# Fitting an antibody to a pyridoxamine 5'-phosphate oxidase domain

The site posed a problem of mixed chemistry: basic and acidic side chains lay among small hydrophobic patches and exposed backbone, so a charge that suited one neighbour could repel another. The target was a bacterial pyridoxamine 5'-phosphate oxidase N-terminal domain-containing protein, and the binder was an antibody Fv.

Target sequence: MSDLKRRIFDVAKELQLINVATITADGKPWVRYVMAKADSDLVFRFCTSLGSRKVDHIKKTPYVHISMGVANFETAKNWLQVQASAEVSMDRKERHSFWFDELKNYFSGPDDPDYCIVIARPSRIEFGTMGSMVPEVWEAGR

Starting antibody: VH: EVQLVESGGGLVQPKGSLKLSCAASGFIFENHYMNWVRQAPGKGLEWVARIKNMFDDYVTYYADSVKDRFTISRDDSQSMLYLQMNNLKTEDTAMYYCVRNMSKYWGQGTSVTVSS VL: DIQMTQSPASLSASVGETVTITCRASGNIDGNVAWFQQKQGKSPQLLVYNADYRLDGVPSRFSGSGSGTQYSLKINSLQPEDFGSYYCQHLTASSTTFGGGTKLEIK

Folding the sequences together gives this model.
Amino acid sequence: MSDLKRRIFDVAKELQLINVATITADGKPWVRYVMAKADSDLVFRFCTSLGSRKVDHIKKTPYVHISMGVANFETAKNWLQVQASAEVSMDRKERHSFWFDELKNYFSGPDDPDYCIVIARPSRIEFGTMGSMVPEVWEAGR
Amino acid sequence: EVQLVESGGGLVQPKGSLKLSCAASGFIFENHYMNWVRQAPGKGLEWVARIKNMFDDYVTYYADSVKDRFTISRDDSQSMLYLQMNNLKTEDTAMYYCVRNMSKYWGQGTSVTVSS
Amino acid sequence: DIQMTQSPASLSASVGETVTITCRASGNIDGNVAWFQQKQGKSPQLLVYNADYRLDGVPSRFSGSGSGTQYSLKINSLQPEDFGSYYCQHLTASSTTFGGGTKLEIK
């Protein structure tokens, strides 16, 4: 694992609140908060409702952008801007492995027919560092 | 426990109007999308209308058979779903079900009869 | 909109037999199919979603399968409590379509 890949993973590995942008049917950006994390291969996952607007957007235009890593100006050190393709998954293993107890406020359990996982596979990630004007760039497949 | 209780059904003349209600309890209503599904006597199930939640701007969808005649709405503060039915036709005669999200939870239904 | 063609419309079978009900979609629906059982005078009950995912509490004699445009619900070793009507449903975020239904009568 390259040093940059490892540092990206360190920012993204823990479940956290992030922004994800989708493309509307008329080609405009639409952003919302989701709970997301990445694995060591830099695949990002977040949960949502199968009936949600963001799922409609992704099924029609399967590209997302993710911003994460900063909660406030005073604690900002590193952040990510992630350019990715996305797919909506109802796979049992995906849903069960992502499940956390706070989700019971929205779903009856990890087997709820409305509960789904979006899998985002980056083509490009920009790693920002506080005090630097130029991000470091990771690209899939080089 | 999730409960959905429909009301407001009854006998109505063709071209008349009727408003159905569904009282929801046992869950956080404002987080969920809601549907009406109907079943004519001796016939199959027919989806009627859907309303999304506040996060999706309460967007609505309708079956072609009811478009421009029926209006789905909700009141999140009272956990209520509604179906305003105008210009009713005899083919609207059915049991009407309140259904949460993608169809796991169904109410008991309320009967609507459109007859002269 | 996707049309769901369900067959057969009615079916008679004996206790212990295996039956299969099919739904054909007018276009690819990528496994977005649910199956329901409806007893006379009752609301429909979800059995299977995502084509093959059986809900907890549904007997293992019920199984869903299929892909693309062709989907099936199979009931192995039919029991007296299995009679009633069965429906497939195509689930989308915007709209939904039910199959025409199958009335299962047990002899």

All structures and binding effects here were computed rather than measured, and may be mistaken. Numbering runs sequentially along each chain, not by an antibody scheme. Each candidate was built on the working design, the best one up to that point.

## Heavy-chain N31T and light-chain N50G

Heavy-chain N31, in CDR-H1, rested against target Y106, and light-chain N50, in CDR-L2, against target M90. Benchmarked against the working design, the candidate ranked lower for predicted binding and was dropped. No reliable pose emerged. Glycine removed the side chain facing M90, but either replacement could have been responsible.

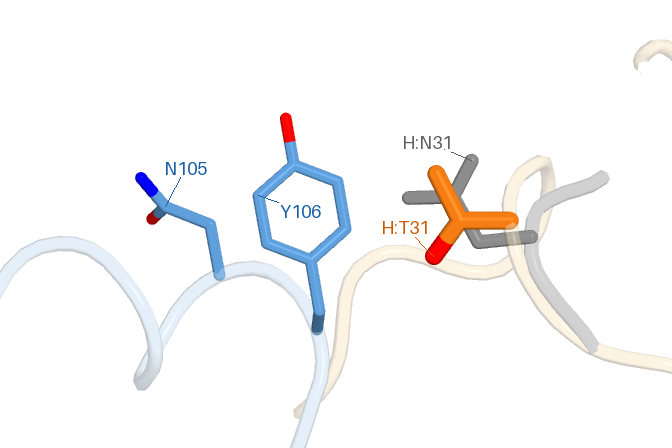
Heavy-chain N31T beside target N105 and Y106, with the old side chain gray, the new one orange and target residues blue. Dashes in these pictures mark polar contacts in a single prediction; the discussion ignores those that don't recur across predictions.

## Heavy-chain N31Y and light-chain N32D

Heavy-chain N31 touched target Y106, while light-chain N32, in CDR-L1, only grazed target K59. Placed in the working design, the pair shifted predicted binding favourably, and both were kept. The tyrosine covered target N105 as well as Y106, and the aspartate formed a salt bridge with K59. Broader packing and charge pairing probably helped, though their shares could not be separated.

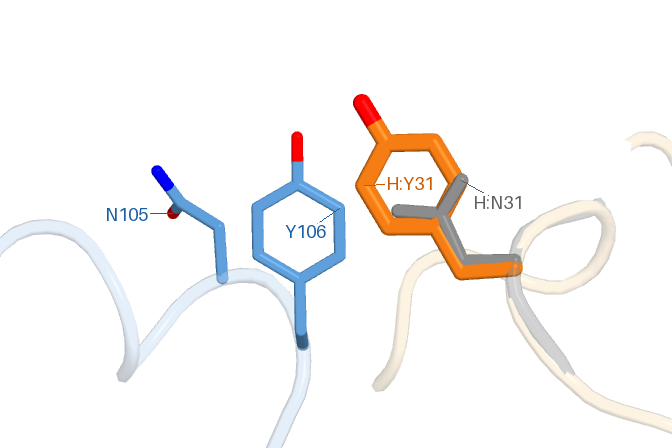
Heavy-chain N31Y beside target N105 and Y106.

## Heavy-chain F55W and M102K

Heavy-chain F55, in CDR-H2, packed against target Y106 and hydrogen-bonded through its backbone to target R53. Heavy-chain M102, in CDR-H3, lay against target L50, P113 and D114. With both replaced, predicted affinity fell sharply, and the candidate was discarded. Its pose was uncertain. Tryptophan may have been too bulky, or lysine poorly suited to a partly hydrophobic patch.

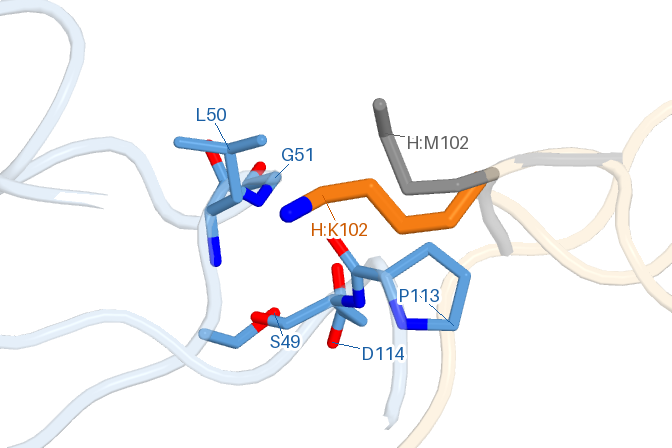
Heavy-chain M102K, laid onto the earlier design's pose, with target S49, L50, G51, P113 and D114.

## Heavy-chain M54I and light-chain G31K

Neither heavy-chain M54, in CDR-H2, nor light-chain G31, in CDR-L1, touched the target consistently. Under these replacements, the modelled interaction was essentially unaffected, and the working design stood. The new side chains found no steady partners either, which probably explained the indifference.

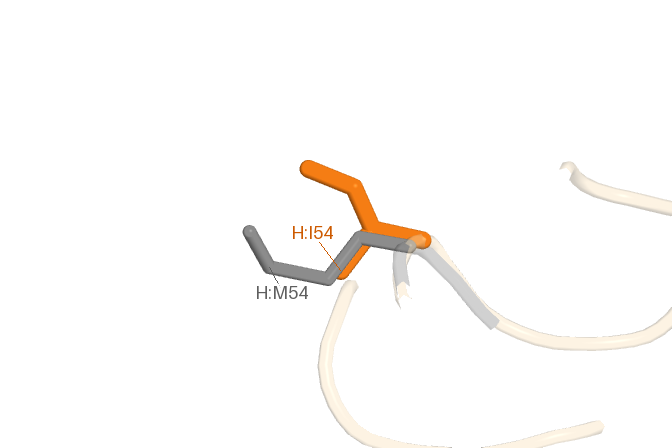
Heavy-chain M54I, with no target residue close enough to draw.

## Heavy-chain D56G

Heavy-chain D56, in CDR-H2, packed against target S52 and R53, forming both a salt bridge with the arginine and a hydrogen bond to its backbone. Compared with the working design, the glycine candidate ranked far lower for predicted binding and was rejected. No dependable pose remained. This lone replacement suggested that the aspartate was an anchor, although glycine could also have loosened the loop.

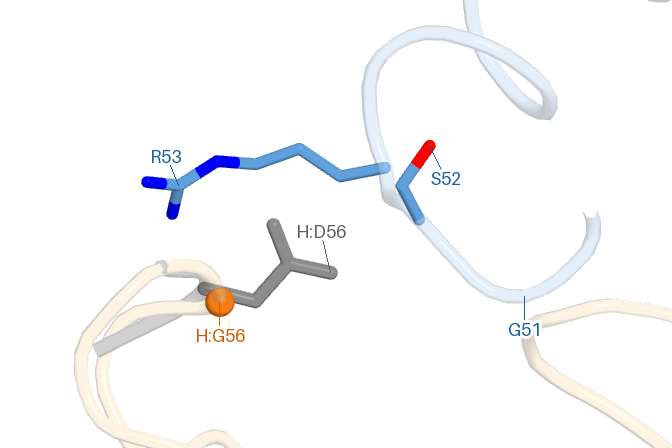
Heavy-chain D56G, laid onto the earlier design's pose, with target G51, S52 and R53.

## Heavy-chain Y31N and M102R

Heavy-chain Y31 covered target N105 and Y106, and heavy-chain M102 met target L50, P113 and D114. Together the replacements shifted predicted binding unfavourably, and neither was kept. The restored asparagine touched Y106 and hydrogen-bonded to the N105 backbone. The arginine reached L50 and D114, but lost P113 and gained no salt bridge. Heavy-chain D56 also lost part of its hold on target S52 and R53. Poorer packing at either replaced position may have outweighed the new hydrogen bond.

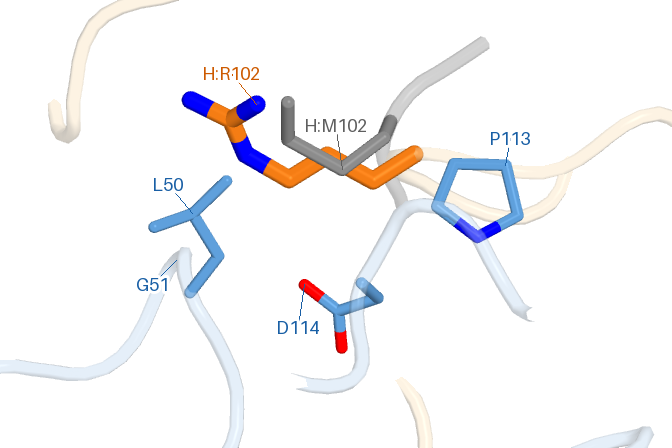
Heavy-chain M102R beside target L50, G51, P113 and D114.

## Heavy-chain Y31M and light-chain Y49V

Heavy-chain Y31 lay against target N105 and Y106. Light-chain Y49, a framework residue, packed against target M90, R95 and P113 and hydrogen-bonded to R95 and the D111 backbone. When both tyrosines were replaced, predicted affinity dropped steeply, so the working design stayed. The complex could not be modelled with confidence. Valine lacks tyrosine's reach and hydroxyl, a plausible cause, but the ring at heavy-chain 31 was lost too.

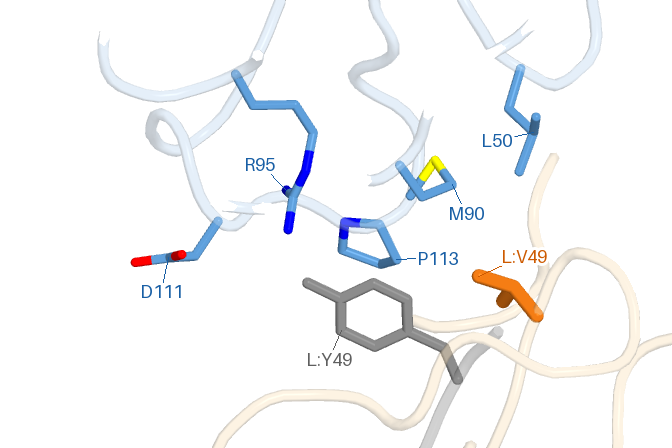
Light-chain Y49V beside target L50, M90, R95, D111 and P113.

## Heavy-chain K52H

Heavy-chain K52, in CDR-H2, hydrogen-bonded to the backbone of target G51. With histidine there, the modelled interaction was strongly favoured, and the candidate became the working design. The histidine itself only brushed G51. A backbone hydrogen bond to target R53 passed from heavy-chain F55 to heavy-chain D56, and light-chain Y53 traded target M90 and D91 for packing and a hydrogen bond with R92. Removing a positive charge near R53 may have helped, but the contacts did not explain so large a gain.

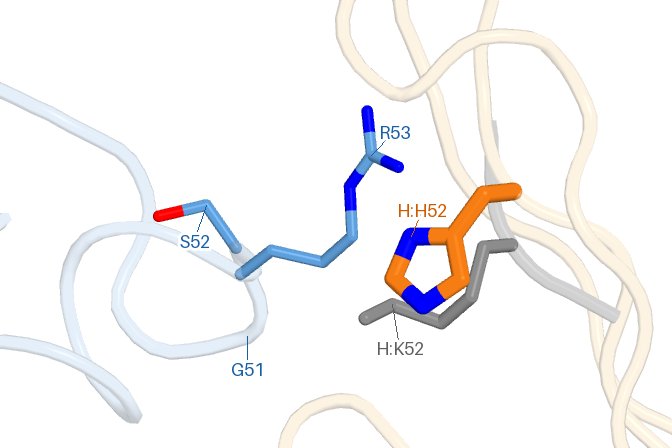
Heavy-chain K52H beside target G51, S52 and R53.

## Heavy-chain R100N and light-chain L55F

Heavy-chain R100, in CDR-H3, grazed target D112, and light-chain L55, in CDR-L2, had no steady partner. Set against the working design, the candidate ranked about equally for predicted binding and was not adopted. The asparagine made no lasting contact. The phenylalanine reached target P113, and heavy-chain K104 gained a salt bridge with D112. However, light-chain L46 lost P113 and light-chain Y49 lost target R95, so gains and losses may have cancelled.

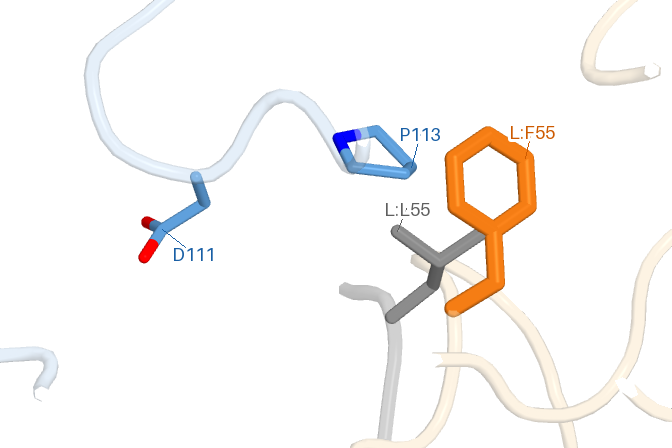
Light-chain L55F beside target D111 and P113.

## Light-chain A93L

Light-chain A93, in CDR-L3, touched target R53 and hydrogen-bonded through its backbone to target D56. Leucine left predicted binding about where it was, and alanine stayed. The larger side chain packed against both target residues, but the hydrogen bond disappeared, apparently an even exchange.

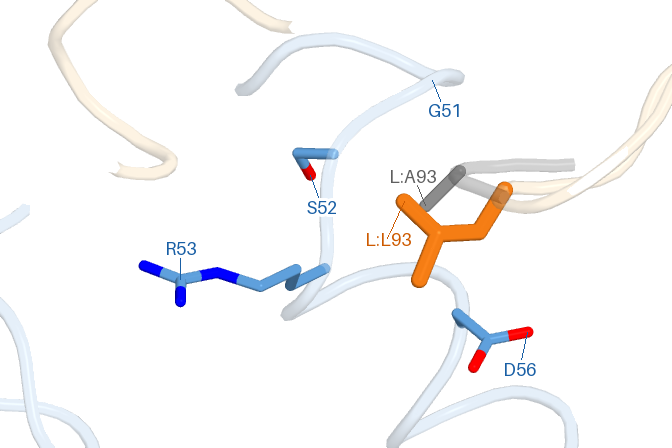
Light-chain A93L beside target G51, S52, R53 and D56.

## Heavy-chain D56Q and light-chain Y49R

Heavy-chain D56 held target S52 and R53, while light-chain Y49 spanned target M90, R95, D111 and P113. With these replacements in the binder, predicted affinity fell heavily, and both were dropped. No trustworthy pose was found. Glutamine could not supply the salt bridge, and arginine would have put a positive charge beside R95. Either could have been damaging.

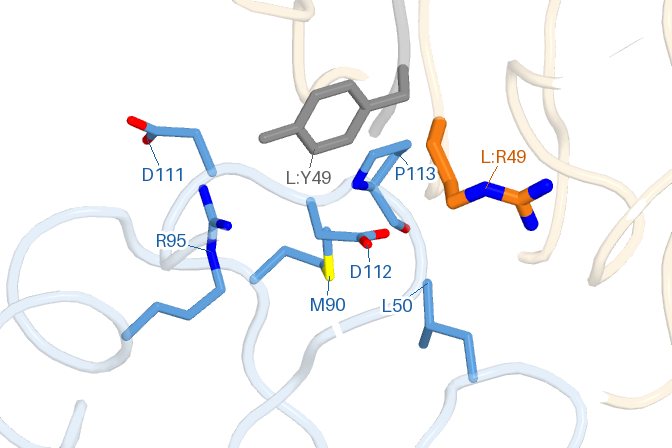
Light-chain Y49R beside target L50, M90, R95, D111, D112 and P113.

## Heavy-chain Y105G

Heavy-chain Y105, in CDR-H3, made only glancing contact with target S108. Under this replacement, the modelled interaction was about the same, and the tyrosine was retained. Glycine made no steady contact. Heavy-chain M102 lost target P113 and D114, while heavy-chain S103 picked up P113. The ring seemed to contribute little.

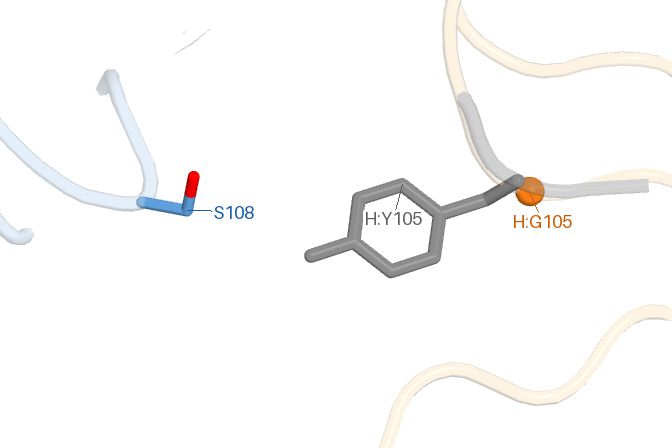
Heavy-chain Y105G beside target S108.

## Heavy-chain Y33D and K104T

Heavy-chain Y33, in CDR-H1, packed against target G51 and D114 and hydrogen-bonded to the latter. Heavy-chain K104, in CDR-H3, rested on target P113. Measured against the working design in the model, the candidate ranked higher for predicted binding and took its place. The aspartate scarcely reached G51, and the threonine kept the P113 contact. Light-chain Y53 exchanged hydrogen bonds with target R92 and D111 for one to the M90 backbone. These contacts did not explain the gain, and neither replacement was tested alone.

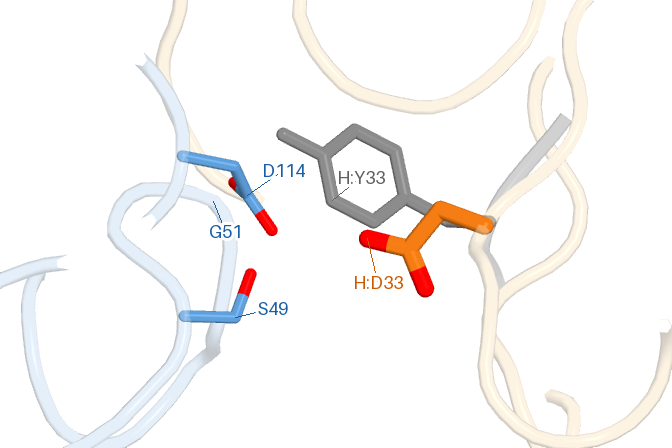
Heavy-chain Y33D beside target S49, G51 and D114.

## Heavy-chain Y31L and T104V

Heavy-chain Y31 packed against target N105 and Y106, and heavy-chain T104 against target P113. Introduced together, the replacements moved predicted binding unfavourably and were set aside. Both new side chains kept those partners, but heavy-chain D56 lost target S52 and heavy-chain N101 lost target D114. The aromatic ring or the threonine hydroxyl may have helped seat the loops.

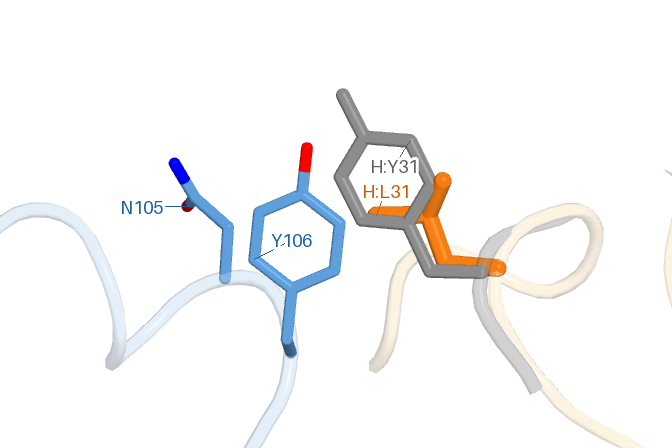
Heavy-chain Y31L beside target N105 and Y106.

## Light-chain Y53S

Light-chain Y53, in CDR-L2, packed against target M90, R92 and R95 and hydrogen-bonded to the M90 backbone. With serine there, predicted affinity roughly held, and the working design was unchanged. Serine made no steady contact. The tyrosine's partners had varied between candidates, which suggested a loose, dispensable interaction.

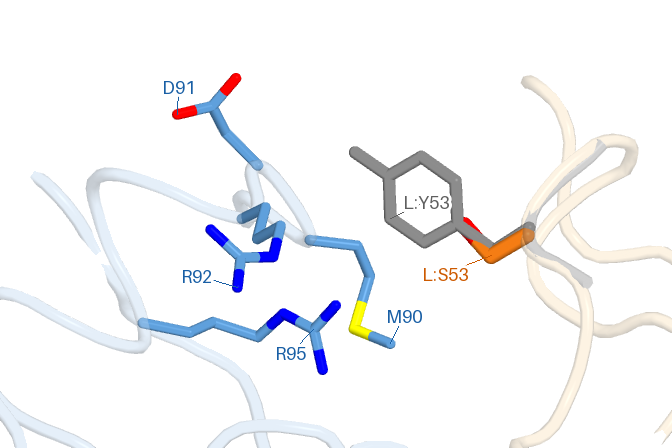
Light-chain Y53S beside target M90, D91, R92 and R95.

## The resulting design

The best design carried heavy-chain N31Y, Y33D, K52H and K104T with light-chain N32D. It ranked far above the start for predicted binding, with a confidently modelled interface.

Final antibody: VH: EVQLVESGGGLVQPKGSLKLSCAASGFIFEYHDMNWVRQAPGKGLEWVARIHNMFDDYVTYYADSVKDRFTISRDDSQSMLYLQMNNLKTEDTAMYYCVRNMSTYWGQGTSVTVSS VL: DIQMTQSPASLSASVGETVTITCRASGNIDGDVAWFQQKQGKSPQLLVYNADYRLDGVPSRFSGSGSGTQYSLKINSLQPEDFGSYYCQHLTASSTTFGGGTKLEIK

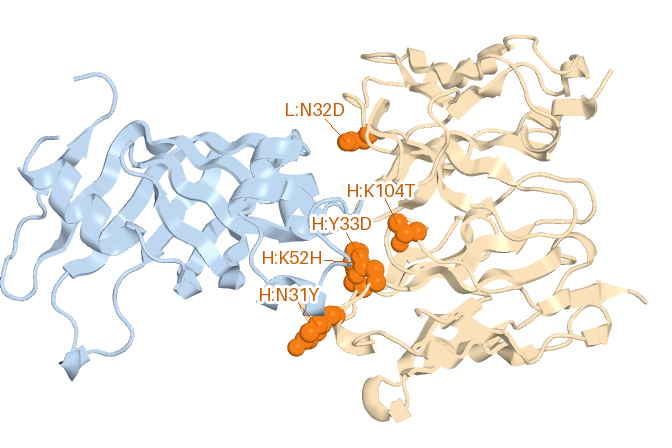
The final complex, with the target pale blue, the binder pale orange and side chains that differ from the start as orange spheres.

## What this target wants

The predictions favoured acidic partners for the target's basic residues: heavy-chain D56 and D57 at R53, and light-chain D32 at K59. Of these, only heavy-chain D56 was tested alone, and it appeared central. Nearby, histidine was strongly preferred to lysine at heavy-chain 52.

They also favoured tyrosine at heavy-chain 31 over target N105 and Y106, tyrosine at light-chain 49 among target M90, R95 and P113, and methionine at heavy-chain 102 against target L50. Heavy-chain D33 and T104 were favoured as a pair. All these preferences rested on paired replacements and were less certain.

The predictions argued against removing the heavy-chain D56 carboxylate and, more tentatively, against losing either of those tyrosines or putting a positive charge at heavy-chain 102. Extra bulk at light-chain 93 brought no predicted benefit, and the tyrosines at light-chain 53 and heavy-chain 105 each appeared expendable.